A nanobody against a redoxin domain-containing protein

The surface this nanobody covers is mostly loop, bordered by helix. Small hydrophobic side chains and a stretch of accessible backbone lie beside a helical patch bearing acidic residues and a tryptophan. It belongs to a redoxin domain-containing protein from Actinomycetes. All structures here are computed, and each change in binding reflects how a structure prediction model rates the variant's interface, with nothing measured.

Target sequence: IRGLHCPVCRKQLSELDKRLTDLREAGVGRVVAVSMESAERSAQLVEQWHLDNLPVAHGLSEEAARDWGLHLSHAIKDGEPDVFNEPGMFVLDQDGTLFWSSVASMPFGRPAVDDLIAGLRFVQKHDYPARGAA

Starting nanobody: QVQLVESGGGLVQPGGSLRLSCAASGFTFSDFAMSWVRQAPGEGFEWVSSIGTGGTTKDGDSAKGRFTTSRDDAKNTLYLQMSNLQPEDTGVYYCATTVTLGRYRLYLSWGQGTQVTVSS

The predicted pose of the binder on its target:
């Protein structure tokens, strides 16, 4: 996620926090939100967004963000960090192999939580393989 | 509310031993990797060790052969057994909840730290 300054991130994570049981039933063992935020701002984010169930990790480095294929942005207005990552979603197999990814250069155009859950249920039901691996 | 509380620090002579504890609450302890991180006076943070959910440990260069990291999931407690302590081991020792993303360690929560002082 982009960070505390992002209302779209707040909406997405608030929904994910409420849907963790549905994700588990769809075969997801663990869900973690990640940002480049400091420990302090990440704690504020968890508190202010009432993320009682969703784990939120902080301190994603610029190197790690680029390694995972995330886009980075500089601040364009007051209240934004000097540099931060744009959104990405990564679903991994238990051995850490990438199964599903979605990366955006904008705060918009993220997988809807219902679409993610429906897709994961389809994958589980049909033993559908990872695509995009050519 | 996630809480991590370190204890067991103190003053010890060179060559001595200490056992640090970290009491965890507010999350499912057994689902997360845990780390010890230290900060010497006037210096940055140094990763000491990590322990995975399966009990597999990874040690930093400063810890190898001297420190043993363990966890008791029934008691929600992380431990660091330190032996053969030297003055350069002086610092504040932090417990942190950890997530691994490939080769990168990320932290969710930190404790307040416990002071370890090694002095003759």
């Amino acid at each position: 996620i982009r960070g505390l300054h992002c209302p779209v991130c707040r909406k997405q994570l608030s929904e994910l926090d409420k849907r963790l049981t549905d994700l588990r039933e769809a075969g997801v063992g663990r869900v973690v939100a990640v940002s480049m935020e400091s420990a302090e701002r990440s704690a504020q984010l968890v508190e202010q967004w009432h993320l009682d169930n969703l784990p939120v990790a902080h301190g994603l480095s610029e190197e790690a963000a680029r390694d995972w294929g995330l886009h980075l942005s500089h601040a364009i207005k007051d209240g934004e960090p000097d540099v931060f990552n744009e959104p990405g979603m990564f679903v991994l197999d238990q051995d850490g192999t990438l199964f599903w990814s979605s990366v955006a250069s904008m705060p918009f155009g993220r997988p809807a939580v219902d679409d993610l859950i429906a897709g994961l249920r389809f994958v589980q039901k049909h033993d559908y393989p990872a695509r995009g691996a050519a | 509310q996630v809480q991590l509380v370190e204890s067991g620090g103190g003053l010890v002579q060179p060559g001595g031993s200490l056992r640090l504890s970290c009491a965890a609450s507010g999350f499912t302890f057994s689902d997360f990797a845990m780390s010890w991180v230290r900060q010497a006076p006037g210096e940055g943070f140094e990763w000491v060790s990590s322990i995975g959910t399966g009990g597999t440990t990874k040690d930093g260069d400063s810890a190898k052969g001297r420190f043993t990291t363990s966890r008791d999931d029934a008691k929600n407690t992380l431990y660091l057994q330190m032996s053969n302590l030297q003055p350069e081991d002086t610092g504040v020792y932090y417990c942190a909840t950890t997530v691994t993303l490939g080769r990168y360690r990320l932290y969710l929560s930190w404790g307040q730290g416990t002071q370890v002082t090694v002095s003759s």

Numbering runs sequentially along each chain, without an antibody scheme. The nanobody begins by making most of its contacts through its third binding loop, CDR3. Every swap is in the nanobody, and each variant is made from and compared with the incumbent, the best design so far.

1. What happens when CDR3 takes L106H and Y107T together? The pair is predicted to impair binding severely. In the starting design, Leu106 rests against the target's Val34, Ala57 and Leu60, while Tyr107 hydrogen-bonds through its backbone to target His58. The variant cannot be placed reliably. A polar ring among hydrophobic neighbours could be responsible, as could the missing tyrosine ring, and this pairing cannot separate them.

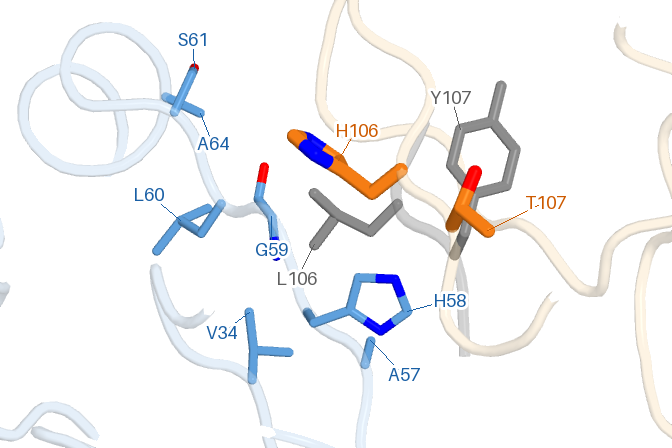
L106H and Y107T overlaid on the earlier pose near target Val34, Ala57, His58 and Leu60, with old side chains gray, new ones orange and target residues blue. Here and below, any dashes link polar atoms that lie close in one sampled model; the text goes by what most predictions agree on, which may be fewer bonds.

2. How does R103H, also in CDR3, fare? It is predicted to impair binding. Arg103 forms salt bridges with Glu63 and Asp67 on the target's helix, whereas the histidine variant has no dependable pose. Histidine is shorter and mostly neutral, so it probably cannot stand in for arginine at this acidic patch.

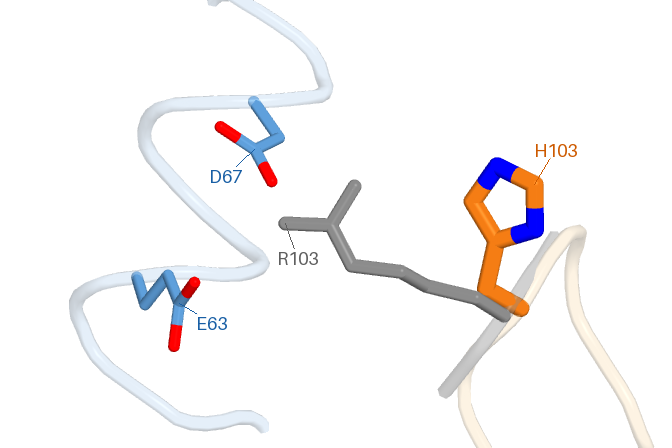
R103H with target Glu63 and Asp67.

3. What does an extra carbon do in V99I, near the start of CDR3? Predicted binding is essentially unchanged. Val99 touches target Val32, and isoleucine keeps that contact while reaching Ala57 too. Meanwhile, the nanobody's Leu106 loses touch with Ala57, so the gain may simply be a trade. The starting design remains the incumbent.

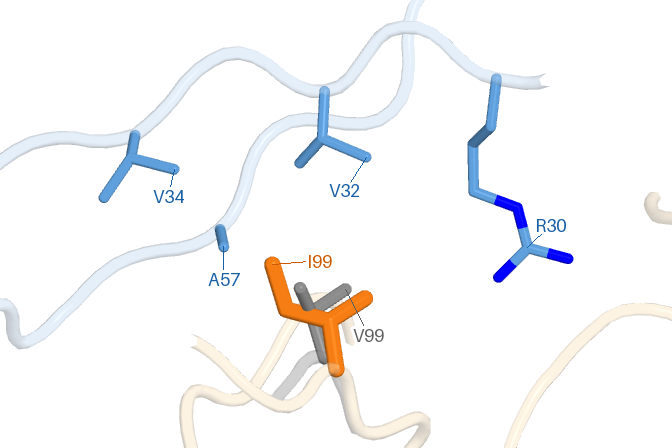
V99I among target Arg30, Val32, Val34 and Ala57.

4. What about F32E in CDR1 combined with L106M in CDR3? Together they are predicted to improve binding. Phe32 lies against target Pro55, while its replacement, glutamate, forms a salt bridge with target Arg30. Met106 keeps leucine's contacts with target Val34 and Leu60 but drops Ala57, and the nanobody's Leu101 leaves Val34. The new charge pair is a plausible source of the gain, though neither swap is tested alone. Both pass into the new incumbent.

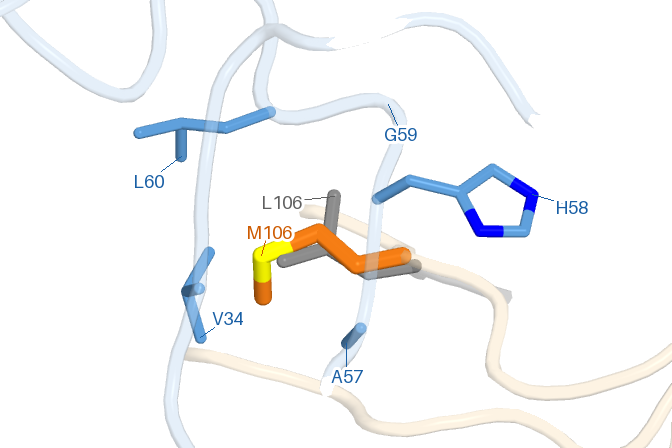
L106M beside target Val34, Ala57, His58 and Leu60.

5. Where do M106I and Y107R take this design? The model predicts that they greatly impair binding. In the incumbent, Met106 meets target Val34 and Leu60, and Tyr107 both leans on target His58 and hydrogen-bonds to it. No trustworthy arrangement emerges for the variant. Isoleucine branches close to the backbone, and arginine puts a flexible, charged chain in place of a ring; either might unsettle the loop.

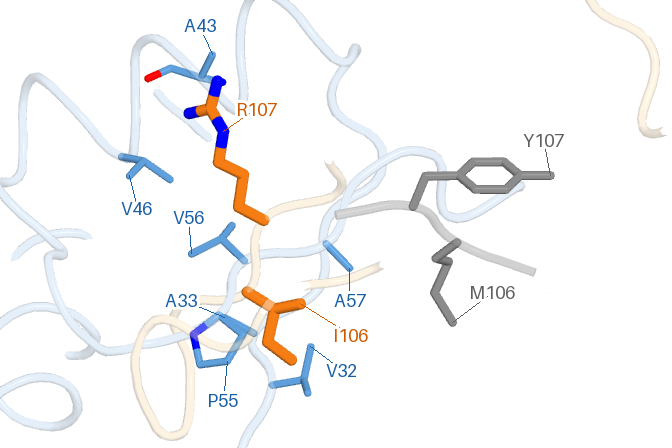
M106I and Y107R overlaid on the earlier pose, with target Val32, Pro55, Val56 and Ala57.

6. What comes of exchanging one CDR3 ring for another with Y104H? This swap is predicted to impair binding. Tyr104 lies along the target's helix, touching Glu63, Ala64, Asp67 and Trp68 and hydrogen-bonding to Asp67. Histidine keeps all of this except the contact with Trp68. The smaller ring's shorter reach might matter in this design, but that is a tentative reading.

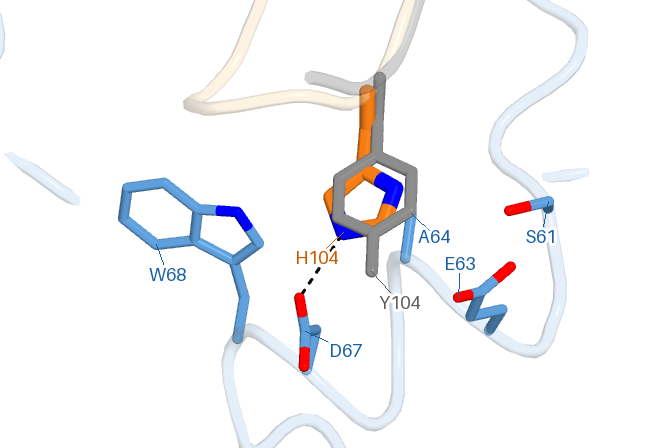
Y104H against target Glu63, Ala64, Asp67 and Trp68.

7. How do Y104K and L108I, both in CDR3, work out? A large loss of binding is predicted. The swaps replace Tyr104 on the target's helix and Leu108, which covers target Pro55, Val56 and Ala57, and they leave the pose uncertain. Lysine might seem suited to an acidic helix, but it has no flat face to lay against it, and isoleucine is shaped differently from leucine. Their separate effects remain unknown.

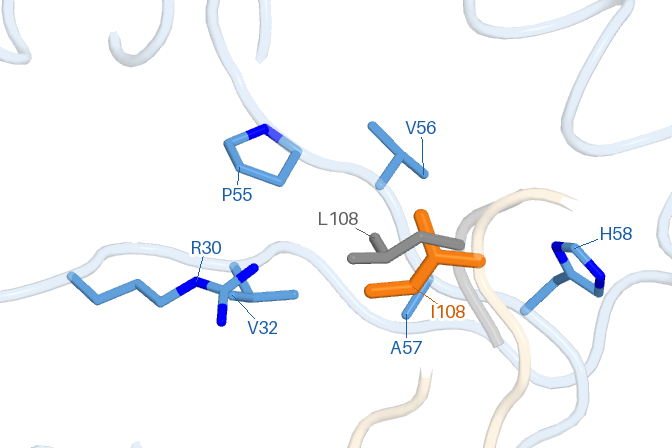
L108I overlaid on the earlier pose beside target Pro55, Val56 and Ala57.

8. What follows from D31Y in CDR1 and L101D in CDR3? They are predicted to impair binding heavily. Asp31 has no persistent contact with the target, whereas Leu101 sits against target Trp68. The model finds no convincing placement for the variant. Putting a charge where a hydrophobic side chain meets tryptophan is the likelier problem, though the new tyrosine cannot be ruled out.

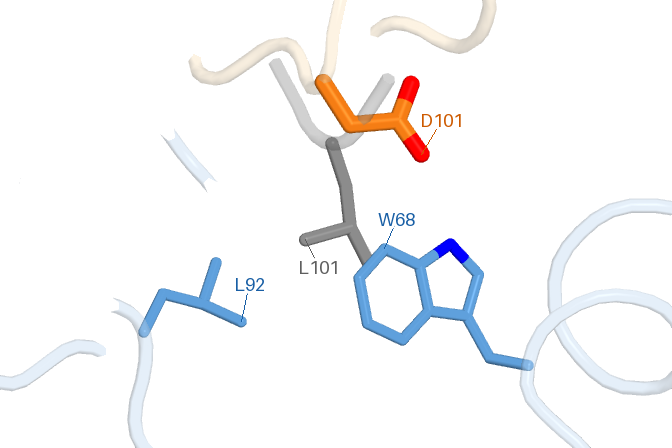
L101D overlaid on the earlier pose, with target Trp68 and Leu92.

9. What if a CDR3 side chain is trimmed to a methyl group, as in M106A? This is predicted to improve binding. Where methionine presses against target Val34 and Leu60, alanine only grazes them, along with Ala57 and His58. Elsewhere, the nanobody's Val99 gains contact with target Ala57, and Leu101 gains a backbone hydrogen bond to target Trp68. Removing bulk may let the rest of the loop settle more favorably. The incumbent now carries Glu32 and Ala106.

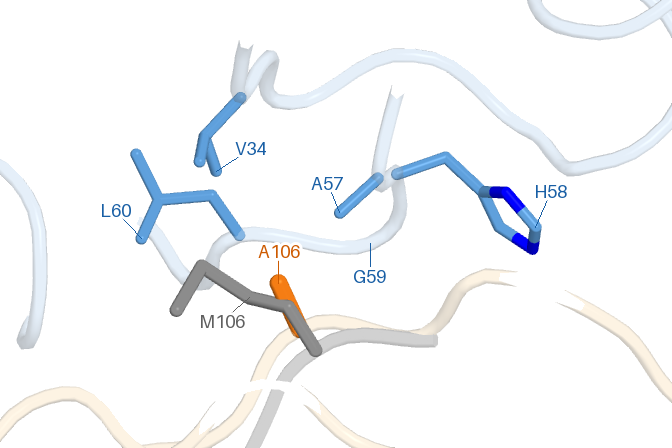
M106A beside target Val34, Ala57, His58 and Leu60.

10. And the same trimming next door, with Y107A? Predicted binding falls sharply. Tyr107 rests on target His58 and hydrogen-bonds to it through the backbone, but with alanine the complex has no reliable pose. Alanine offers the same backbone groups, which suggests that the side chain matters too, perhaps by holding those groups in register.

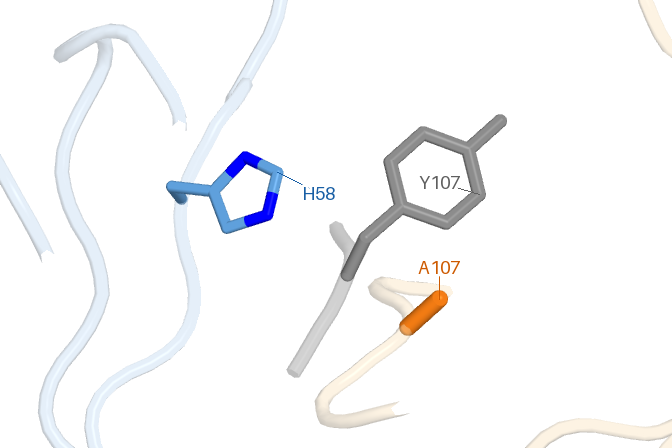
Y107A with target His58.

11. What do the neighbouring swaps R103H and Y104I do together? They are predicted to impair binding substantially. Arg103's salt bridge to target Asp67 disappears, and histidine merely brushes Trp68. Ile104 touches target Leu60 and Trp68, giving up tyrosine's contacts with Glu63, Ala64 and Asp67, hydrogen bond included. The nanobody's Leu101 also shifts from target Trp68 to Leu92. New hydrophobic contacts apparently fail to make up for losing the acidic patch, though each swap's share is unclear.

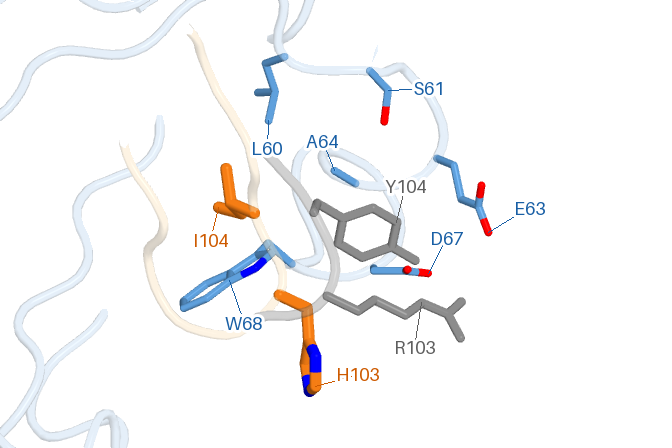
Y104I and R103H near target Leu60, Glu63, Ala64, Asp67 and Trp68.

12. How does CDR3 respond to V99A? The prediction is for much weaker binding. Val99 touches target Ala57 in the incumbent, and the alanine variant cannot be positioned with any certainty. Since isoleucine is tolerated here in the starting design, the position seems to need a hydrophobic side chain of at least valine's size.

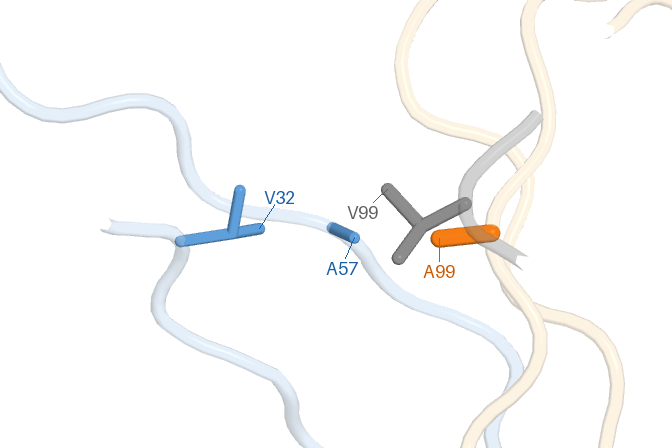
V99A overlaid on the earlier pose beside target Val32 and Ala57.

13. What does removing a hydroxyl with Y107F do? It leaves predicted binding about where it is. Phenylalanine lies against target His58 as tyrosine does and preserves the backbone hydrogen bonding. Set beside the alanine result, this suggests that the ring matters and the hydroxyl is dispensable. The incumbent keeps its tyrosine.

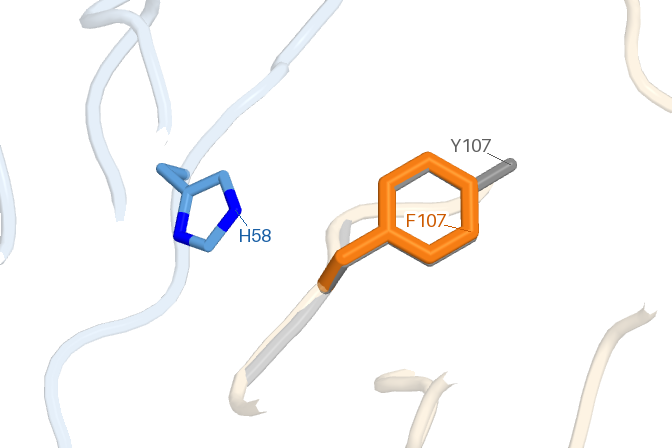
Y107F with target His58.

14. How does the loop take Y104T with A106K? This combination is predicted to impair binding markedly. Tyr104 spans the target's helix from Glu63 to Trp68, and Ala106 sits lightly near target Val34 and Leu60. With both changed, no credible pose is found. Threonine may cover too little of the helix, or lysine may force length and charge into a largely hydrophobic spot.

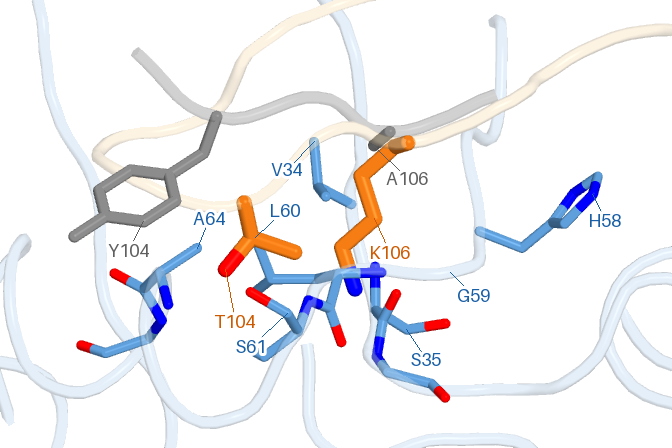
Y104T and A106K overlaid on the earlier pose near target Val34, His58, Leu60 and Ala64.

15. What does Y107R do by itself? It is predicted to impair binding severely. The ring that rests on target His58 is gone, and the model cannot settle on a placement. Size alone seems insufficient, since arginine is large but fares like alanine. This swap could therefore account for variant 5, although it says nothing about the isoleucine there.

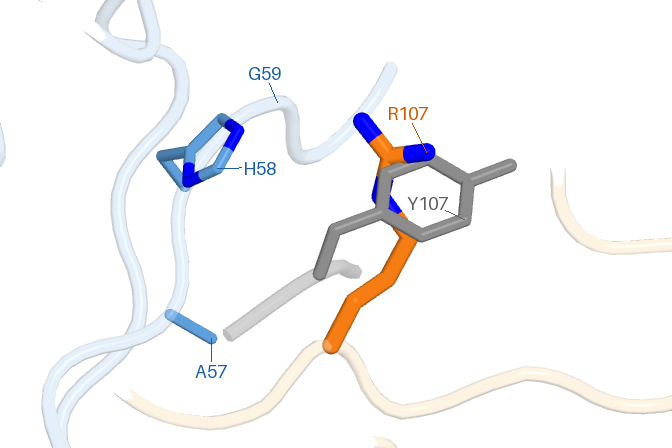
Y107R near target Ala57, His58 and Gly59.

16. And Y104H, now that position 106 holds alanine? This time the swap is predicted to improve binding. As in variant 6, histidine keeps the contacts with target Glu63, Ala64 and Asp67 and the hydrogen bond to Asp67, while losing Trp68. The contacts therefore do not explain the reversal. The two backgrounds differ only at position 106, so the positions may influence each other. His104 joins the incumbent.

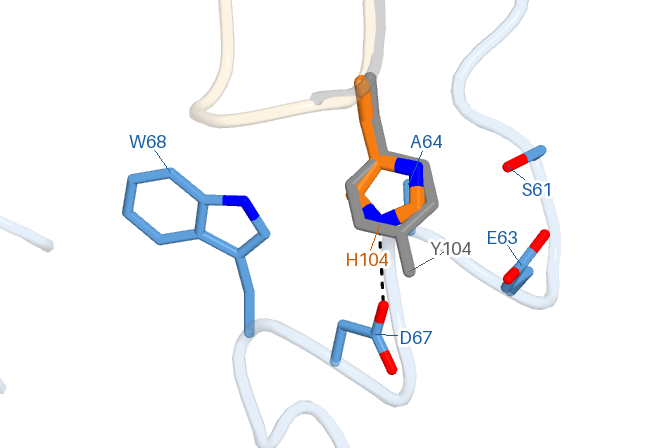
Y104H against target Glu63, Ala64, Asp67 and Trp68.

That variant is the best overall. It differs from the start by F32E, Y104H and L106A, has a confidently modelled interface, and is predicted to bind far better.

Final nanobody: QVQLVESGGGLVQPGGSLRLSCAASGFTFSDEAMSWVRQAPGEGFEWVSSIGTGGTTKDGDSAKGRFTTSRDDAKNTLYLQMSNLQPEDTGVYYCATTVTLGRHRAYLSWGQGTQVTVSS

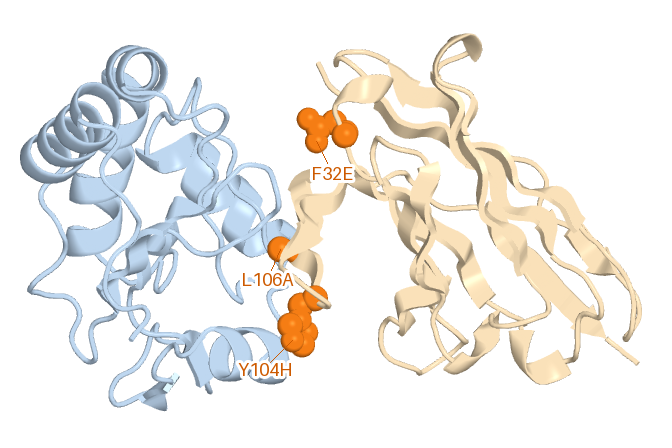
The whole final complex, with the target pale blue, the nanobody pale orange and the side chains that differ from the start as orange spheres.

What, then, does this target want from a binder? Along its loop surface, the predictions favor tyrosine or phenylalanine at nanobody position 107, with the backbone bonded to target His58, and valine or isoleucine at 99, near target Val32 and Ala57. At 106 they prefer alanine to methionine. The final model also keeps Leu108 over target Pro55 to Ala57 and a hydrogen bond from framework Trp110 to target His58, though neither residue is varied alone.

At the target's helix, the predictions favor Arg103 facing Glu63 and Asp67, and a ring at 104 that can hydrogen-bond to Asp67: histidine alongside Ala106, tyrosine alongside Met106. Leu101 stays against target Trp68. Glu32 pairs with target Arg30, although its benefit is seen only together with another swap.

The predictions argue against alanine at 99, histidine at 103, and alanine or arginine at 107. Aspartate at 101, non-aromatic residues at 104, and histidine, isoleucine or lysine at 106 also call for caution, but that evidence comes only from paired swaps.